Researcher: The target is a VapC family toxin from a Candidatus Competibacteraceae bacterium: MTVLDSSAVLAWLLEEPGHKRVDAVLEKSLISTVNWSEVLQKVHPYQPDLAAFTARFSAIGLHIIPFSIDQAEQAATLYPQTKAAGLSLGDRACLALALTSQSMVLTADRAWRRIDVGVSIGLIQ

The starting design is a 65-residue minibinder: MSIFESLKRRIEEQRDDNSPQAREAYRIDMLMLYRAIIRRLATAGGEPTDEERAFLEEYEAFKAQ

Folding the sequences together gives this model.
Amino acid sequence: MTVLDSSAVLAWLLEEPGHKRVDAVLEKSLISTVNWSEVLQKVHPYQPDLAAFTARFSAIGLHIIPFSIDQAEQAATLYPQTKAAGLSLGDRACLALALTSQSMVLTADRAWRRIDVGVSIGLIQ
Amino acid sequence: MSIFESLKRRIEEQRDDNSPQAREAYRIDMLMLYRAIIRRLATAGGEPTDEERAFLEEYEAFKAQ
């Protein structure tokens, strides 16, 4: 399984460089509801019915996973290892999902190259 | 209404709207319908319906622009 952050999903939606790598794994991928909220914020000007938009992504096979208490605790333990690289709470929510699902992360954000938190991290380009 | 039908209606509603916002929404809806069809074919097997085939041809022409 692959966990996507918001940058990977947006790259797929906007056909940015690396989007084909996201396309290849999309229906075998997970995303945290925290990162999904970031995607929805970006697309809201174009997609007025966010519930319908979310249903369409589920229909194409993306698994949207609620951010749980266990994931919140895991994300907190990641703060010391990720703060220097500038990763956000949303980025740590993504990593927490990857740890709890024993999955790799696919991201467009090159800042993730500098972190070592027991998660396999791929760049889309 | 199915995901397929709702996306088709959105696409038709925006087909002639040339504003930048409508053009980006149209592109996204076209991509989403394409992926929904590909997923259905992959999970259910078989051949595309006549309507799906027509859309897939339309999508290829759209992407070639």
């Amino acid at each position: 399984m692959t966990v996507l952050d918001s940058s990977a999903v947006l790259a797929w939606l906007l056909e940015e460089p690396g989007h084909k790598r996201v396309d290849a794994v999309l229906e075998k991928s997970l995303i945290s509801t925290v990162n999904w909220s970031e995607v929805l914020q970006k697309v809201h000007p174009y997609q007025p019915d966010l519930a319908a938009f979310t249903a369409r992504f589920s229909a194409i096979g993306l698994h949207i996973i609620p951010f749980s208490i266990d994931q919140a605790e895991q994300a907190a333990t990641l703060y010391p290892q990720t703060k220097a690289a500038g990763l956000s709470l949303g980025d740590r929510a993504c990593l927490a999902l990857a740890l709890t699902s024993q999955s790799m992360v696919l991201t467009a954000d090159r800042a993730w190259r500098r972190i070592d938190v027991g998660v396999s991290i791929g760049l889309i380009q | 209404m199915s995901i397929f039908e709702s996306l088709k209606r959105r696409i038709e509603e925006q087909r002639d709207d040339n504003s930048p916002q409508a053009r980006e929404a149209y592109r996204i809806d076209m991509l989403m319908l394409y992926r929904a069809i590909i997923r259905r074919l992959a999970t259910a097997g078989g051949e595309p319906t006549d309507e799906e085939r027509a859309f897939l041809e339309e999508y290829e022409a759209f992407k070639a622009q």

Where do they meet?

Modeller: The binder's second helix lies across the target's hydrophobic Trp12, Leu13, Tyr46, Phe57 and Ile60, bordered by acidic Glu15, Asp23 and Glu27. Its first helix rests against the target's Arg56. Every structure and binding outcome here is computed, not measured. Each mutant is compared with the parent, the best design so far.

Researcher: Take histidine in place of Gln21 and leucine in place of Ala36. The glutamine touches the target's Tyr46, and the alanine grazes its Ile60. Is that bad news for binding?

Modeller: No, it's very good news in the prediction, and this mutant becomes the parent. His21 adds packing and a backbone hydrogen bond with the target's Pro45, while Leu36 covers the target's Ala59 and Ile60. Both plausibly fill unused space, though their shares can't be separated.

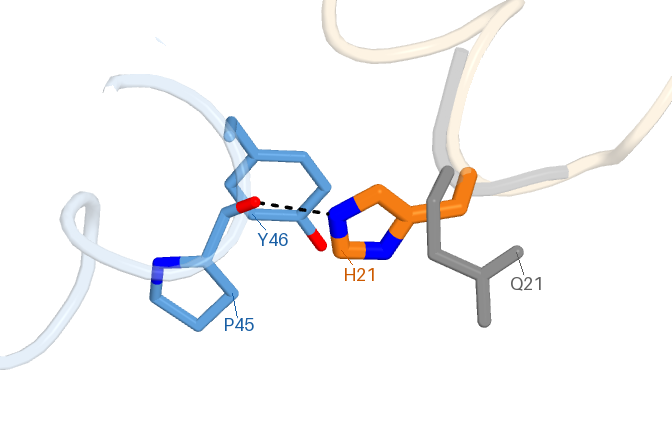
Histidine in place of Gln21 beside the target's Pro45 and Tyr46, with the old side chain gray, the new one orange and target residues blue. Only one of the repeated predictions is pictured each time, with dashes for its possible hydrogen bonds; some don't hold up in repeat predictions, and the text doesn't count them.

Researcher: Next, threonine in place of Leu36 and lysine in place of Arg39, which pairs with the target's Glu27 and hydrogen-bonds to its Ala59 backbone. A stronger or weaker candidate?

Modeller: Weaker, the prediction suggests. Thr36 makes no lasting contact, and Lys39 keeps the salt bridge without the backbone bond. Charge alone may not replace arginine's branched tip.

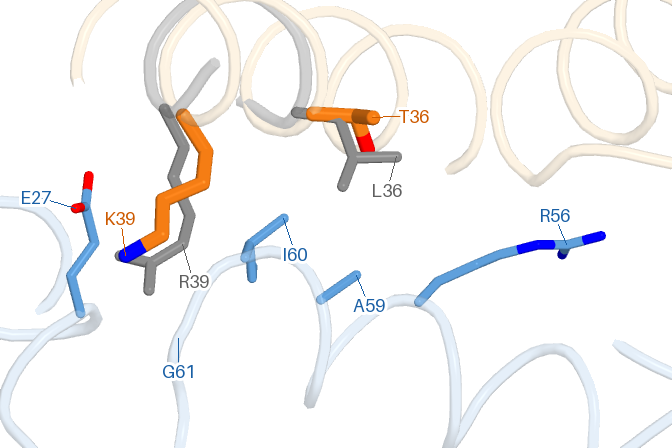
Threonine at 36 and lysine at 39, near the target's Glu27, Ala59 and Ile60.

Researcher: Consider serine in place of Glu24, which touches the target's Tyr46, and isoleucine in place of Arg35, which lies on its Trp12 and Ile60 and pairs with Asp23 and Glu27. What happens to the bound state?

Modeller: It is predicted to be greatly destabilised, with no dependable placement of the binder. Isoleucine cannot form salt bridges, a likely contributor.

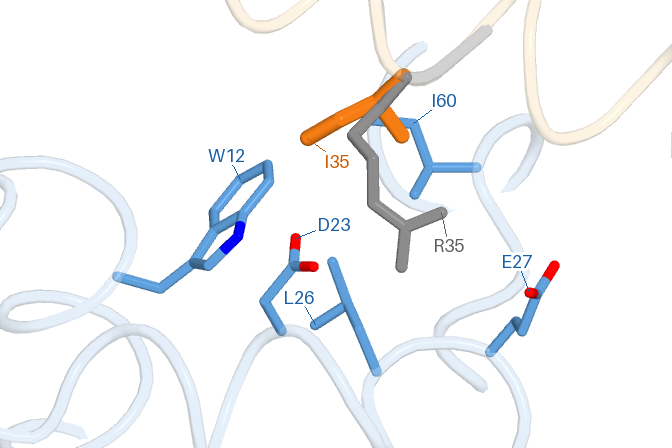
Isoleucine at 35, overlaid on the parent's pose near the target's Trp12 and Asp23.

Researcher: Tell me whether serine in place of Glu24 affects binding alongside aspartate in place of Arg27. That arginine bonds to the target's Leu13 backbone and pairs with its Glu15.

Modeller: It seems to: predicted binding weakens sharply, and the pose becomes uncertain. Aspartate would put a negative charge near the target's Glu15, though the serine may also cost something.

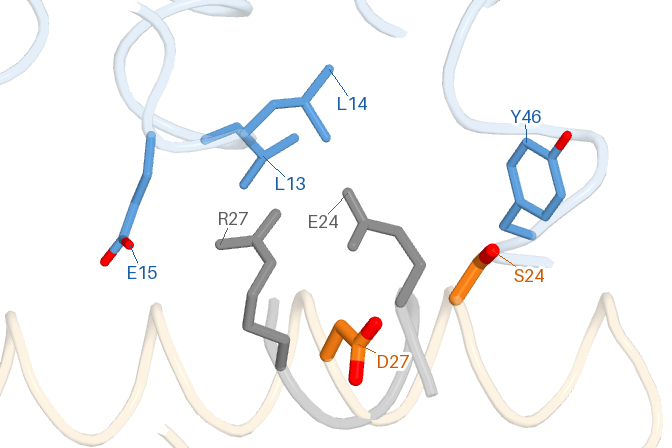
Serine at 24 and aspartate at 27, with the target's Leu13, Glu15 and Tyr46.

Researcher: Does aspartate in place of His21, with phenylalanine in place of Leu31, improve or worsen binding? The histidine holds the target's Pro45 and Tyr46, the leucine its Trp12.

Modeller: It worsens predicted binding. Asp21 lets go of the target's Pro45. Phe31 reaches the target's Glu15, but the binder's Arg35 loses its backbone bond, perhaps displaced by the ring.

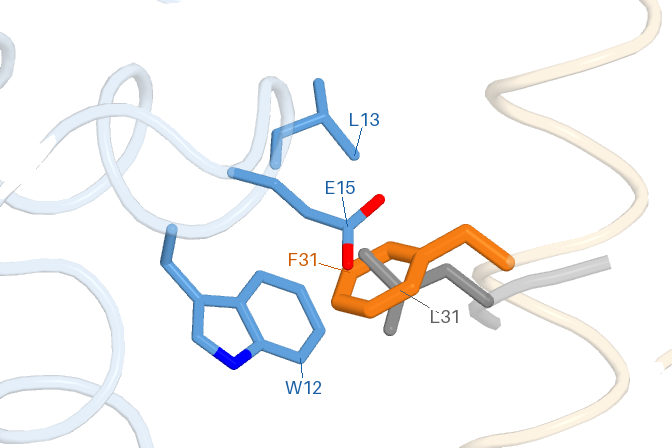
Phenylalanine at 31 beside the target's Trp12 and Glu15.

Researcher: Arg10 bonds to the target's Tyr46 backbone, and Arg35 to its Asp23. Can asparagine in place of Arg10, with phenylalanine in place of Arg35, out-bind the parent?

Modeller: No, it is predicted to fall far short, without a reliable arrangement. Asparagine may be too short for the backbone bond, and phenylalanine offers the target's acids no charge.

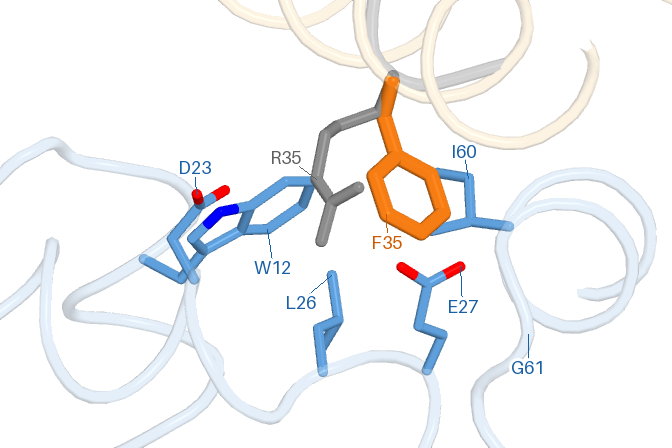
Phenylalanine at 35, overlaid on the parent's pose near the target's Trp12, Asp23 and Glu27.

Researcher: Is lysine in place of Glu24, with tyrosine in place of Leu31, bad news? The old residues touch the target's Tyr46 and Trp12, respectively.

Modeller: Yes, very bad news for predicted binding. Both contacts survive, but the binder's Arg27 and Arg35 lose their bonds to the target's backbone. Again, a ring at 31 may crowd its neighbours.

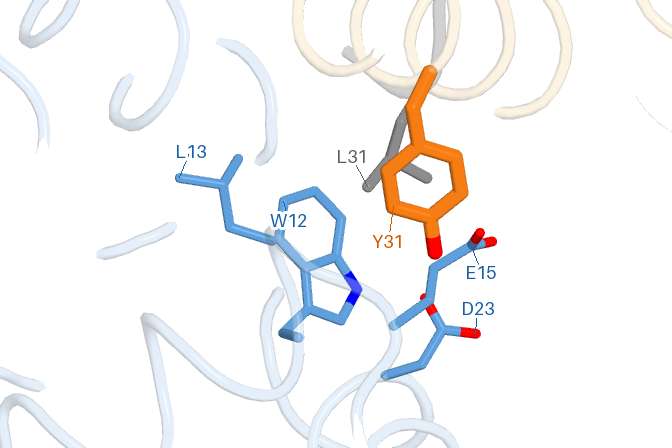
Tyrosine at 31 near the target's Trp12, Glu15 and Asp23.

Researcher: Leu36 and Arg39 both meet the target's Ala59 and Ile60. Would tryptophan in place of Leu36 and leucine in place of Arg39 make a stronger or weaker candidate?

Modeller: Much weaker, by prediction, with no trustworthy pose. Tryptophan may be too bulky, and leucine cannot supply arginine's salt bridge or backbone bond.

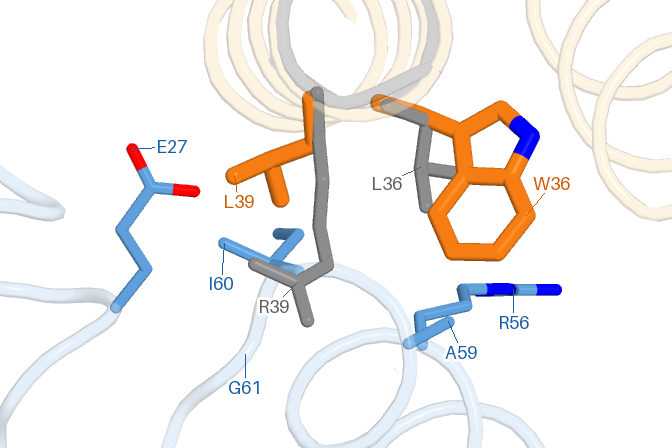
Tryptophan at 36 and leucine at 39, overlaid on the parent's pose near the target's Glu27, Ala59 and Ile60.

Researcher: Ser6 brushes the target's Arg56, and Glu24 lies on its Tyr46. How would you characterise glutamate in place of Ser6 with methionine in place of Glu24?

Modeller: The modelled bound state is stabilised, giving a new parent. Met24 spans the target's Leu14 and Tyr46, and the binder's Leu31 picks up the target's Leu13, although its Arg27 loses a backbone bond. A flexible hydrophobic chain probably suits this patch. Glu6 still only brushes the target's Arg56, but its charge could help.

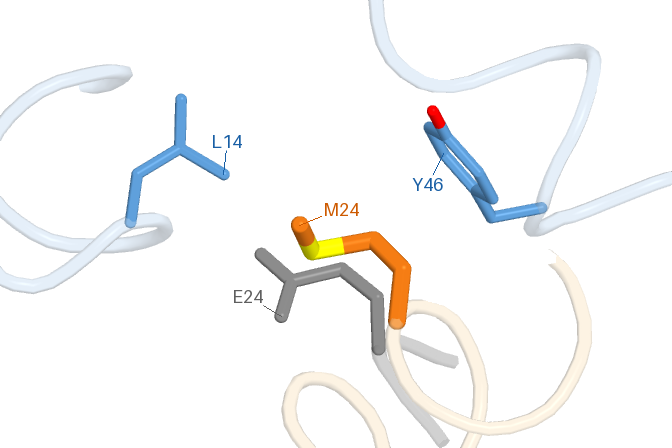
Methionine at 24 with the target's Leu14 and Tyr46.

Researcher: Does histidine in place of Leu7, with serine in place of Arg35, affect binding? The leucine rests on the target's Arg56, and the arginine pairs with its Asp23 and Glu27.

Modeller: It seems to: computed binding weakens greatly. His7 keeps its contact, but Ser35 touches only the target's Trp12. The binder's Arg39 turns to the target's Asp23, abandoning its backbone bonds to Ala59 and Ile60, so filling that vacancy apparently opens another.

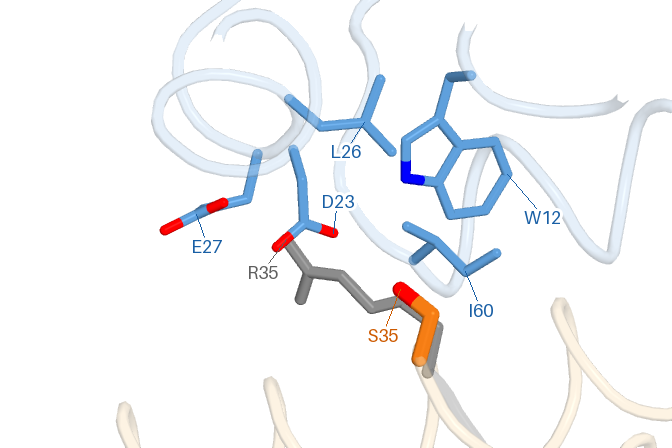
Serine at 35 near the target's Trp12, Asp23 and Ile60.

Researcher: Now valine in place of Ile3, which touches the target's Ala55 and Arg56, and glutamate in place of Tyr59, which skims its Glu15. Does binding improve or worsen?

Modeller: It worsens considerably in the prediction. Val3 loses the target's Ala55, and Glu59 sits near the target's Glu15, where repulsion is likely. The binder's Arg35 also loses part of its grip.

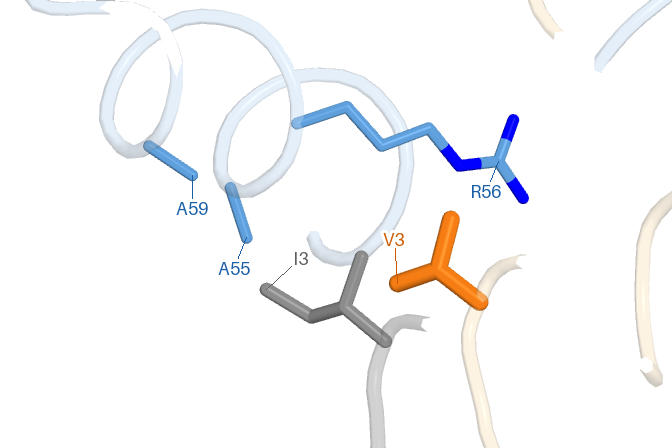
Valine at 3 near the target's Ala55 and Arg56.

Researcher: Asp29 hydrogen-bonds to the target's Gln47, and Arg39 to its Ala59 and Ile60 backbone. Can asparagine in place of Asp29, with threonine in place of Arg39, beat the parent?

Modeller: No, predicted binding falls well short. Asn29 keeps its bond, but Thr39 merely touches the target's Ile60, probably too short to reach the backbone. The binder's Arg10 loses its backbone bond too.

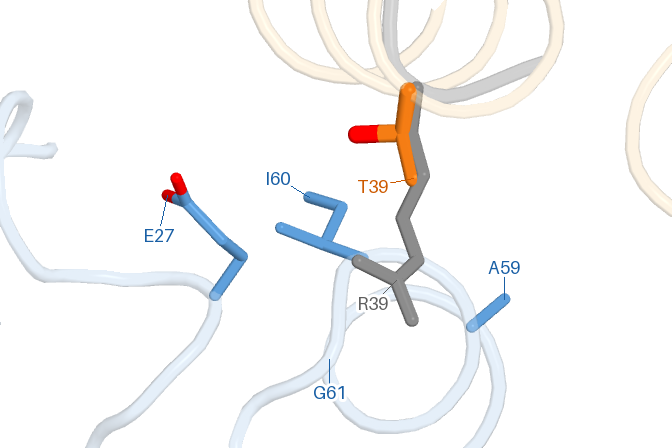
Threonine at 39 near the target's Ala59, Ile60 and Gly61.

Researcher: Is lysine in place of Arg35, with arginine in place of Ala42, bad news? Arg35 pairs with the target's Asp23 and Glu27, while Ala42 has no persistent contact.

Modeller: No, it's good news for predicted binding, and both substitutions enter the parent. Lys35 still packs against the target's Trp12 and Ile60 and bonds to its Asp23, while Arg42 takes up its Glu27. Giving each acid a nearby partner may explain the gain.

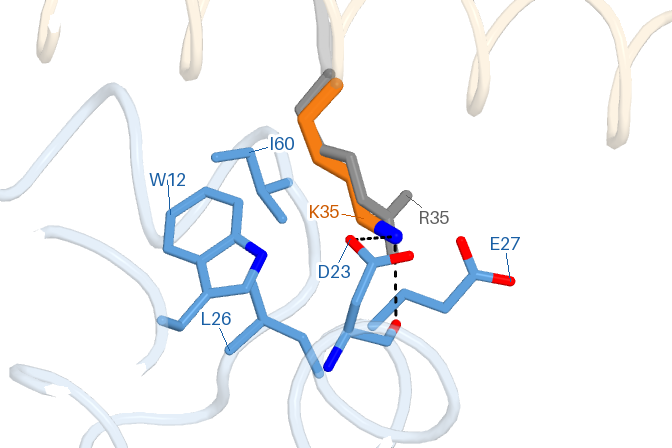
Lysine at 35 among the target's Trp12, Asp23, Glu27 and Ile60.

Researcher: Then valine in place of Lys35 and isoleucine in place of Leu36, giving up the residues on the target's Asp23 and Ala59. Stronger or weaker?

Modeller: Far weaker, the model suggests, and the pose is in doubt. Valine removes the charge, and both side chains branch near the backbone, which helices tend to accommodate less well.

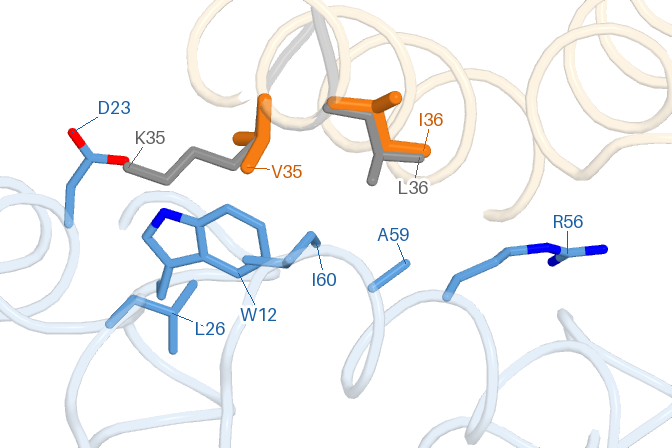
Valine at 35 and isoleucine at 36, overlaid on the parent's pose near the target's Asp23, Ala59 and Ile60.

Researcher: Leu7 touches the target's Arg56, and Asp29 bonds to its Gln47. What do lysine in place of Leu7 and tryptophan in place of Asp29 do to the bound state?

Modeller: They strongly destabilise it in the model. Lys7 loses contact, possibly repelled by the target's Arg56. Trp29 leans on the target's Gln47 without hydrogen bonding, and the binder's Arg10 again loses its backbone bond.

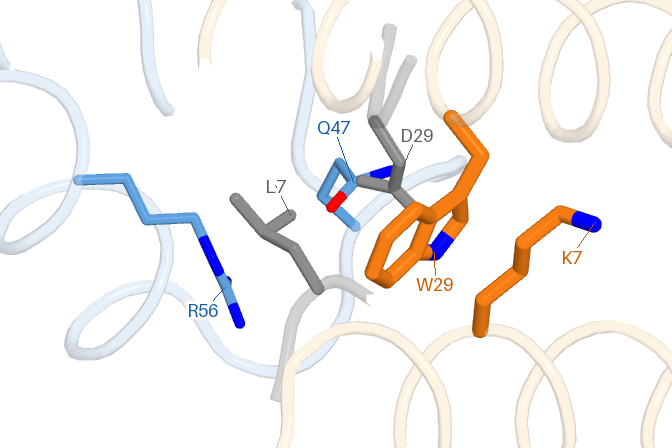
Lysine at 7 and tryptophan at 29, with the target's Gln47 and Arg56.

Researcher: Met24 covers the target's Leu14 and Tyr46, and Leu31 its Trp12 and Leu13. Does phenylalanine in place of Met24, with tyrosine in place of Leu31, affect binding?

Modeller: It appears to: predicted binding drops steeply. Phe24 keeps both contacts. Tyr31 hydrogen-bonds to the target's Trp12 and Asp23 but leaves its Leu13, and the binder's Lys35 loses its backbone bond. The tyrosine may compete with that lysine.

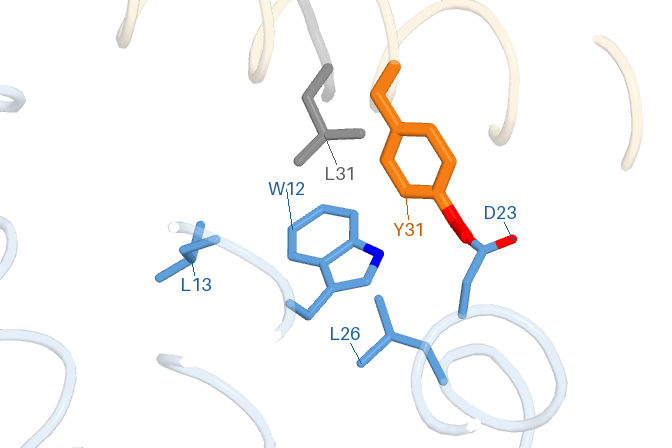
Tyrosine at 31 near the target's Trp12, Leu13 and Asp23.

Researcher: Arg10 bonds to the target's Tyr46 backbone despite lying near its Arg56, and Asp29 bonds to its Gln47. Does methionine in place of Arg10, with valine in place of Asp29, improve or worsen binding?

Modeller: It worsens computed binding greatly. Met10 settles against the target's Arg56, and Val29 scarcely reaches its Gln47. Losing the hydrogen bonds apparently outweighs any relief from repulsion.

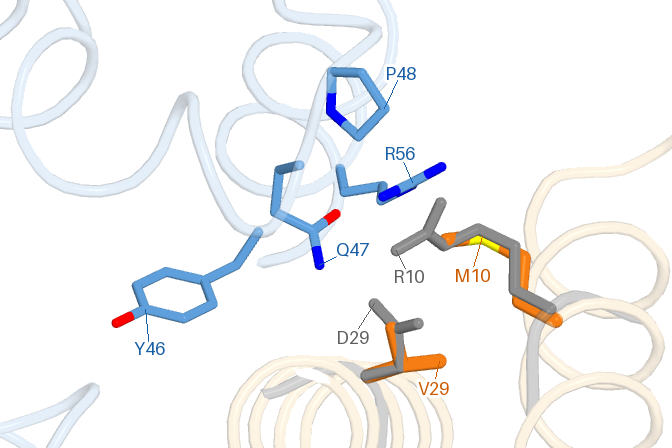
Methionine at 10 and valine at 29, with the target's Tyr46, Gln47 and Arg56.

Researcher: Can methionine in place of Arg10, with alanine in place of Ile28, out-bind the parent? Both old residues meet the target's Tyr46.

Modeller: No, it is predicted to fall far behind, with no convincing pose. The target's Tyr46 would presumably lose both a backbone partner and hydrophobic cover.

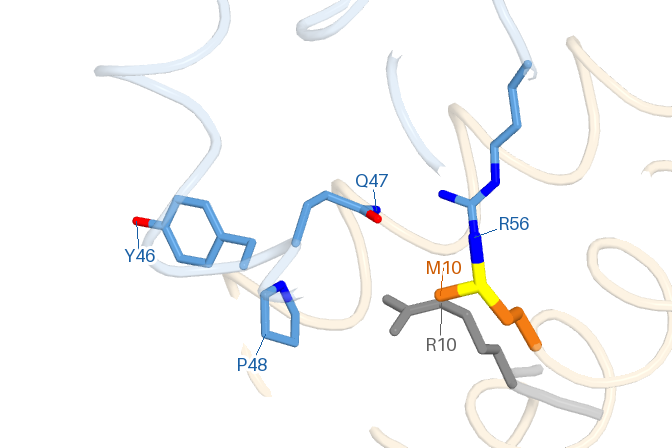
Methionine at 10 near the target's Tyr46 and Arg56.

Researcher: Ile3 touches the target's Arg56, and Asp29 bonds to its Gln47. Is tyrosine in place of Ile3, with glutamine in place of Asp29, bad news?

Modeller: Yes, very bad news for modelled binding. Tyr3 finds no steady partner, Gln29 only grazes the target's Tyr46, and the binder's Arg10 loses its backbone bond. Asp29 may help position that arginine.

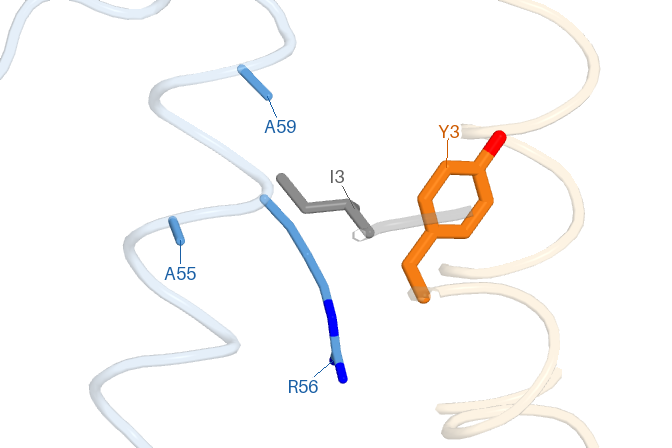
Tyrosine at 3 near the target's Ala55, Arg56 and Ala59.

Researcher: Which design comes out best?

Modeller: The one carrying Glu6, His21, Met24, Lys35, Leu36 and Arg42, predicted to bind far better than the start, with a confident interface: MSIFEELKRRIEEQRDDNSPHARMAYRIDMLMLYKLIIRRLRTAGGEPTDEERAFLEEYEAFKAQ

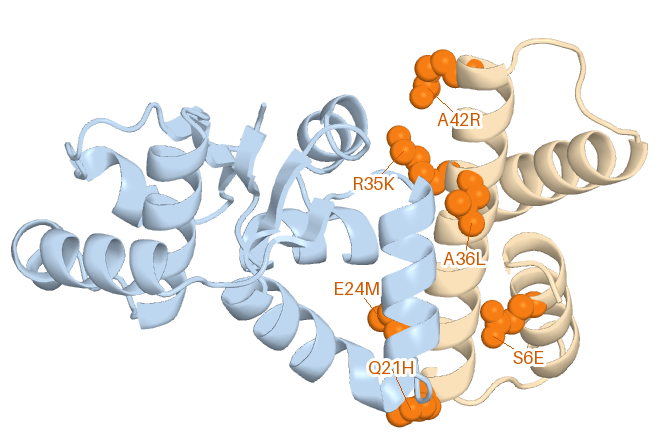
The final complex, with the target pale blue, the binder pale orange and side chains that differ from the start as orange spheres.

Researcher: What does this target want from a binder?

Modeller: Substitutions came in pairs, so individual preferences are inferences. The predictions favor a helix with nonaromatic hydrophobic side chains at 24, 28, 31, 32 and 36, covering the target's Trp12, Leu13, Leu14, Tyr46, Phe57 and Ile60. Long positive side chains at 27, 35, 39 and 42 meet the target's Glu15, Asp23 and Glu27, with lysine acceptable at 35 and arginine apparently preferable at 39. The binder's Arg10, His21 and Asp29 hold the target's Pro45 to Gln47 stretch, while its Ile3 and Leu7 rest on the target's Arg56.

The predictions disfavor rings at 31, uncharged residues at 35 or 39, acids facing the target's Glu15, and replacing the binder's Arg10 or Asp29. New contacts seem to offer little when they cost bonds to the target's backbone.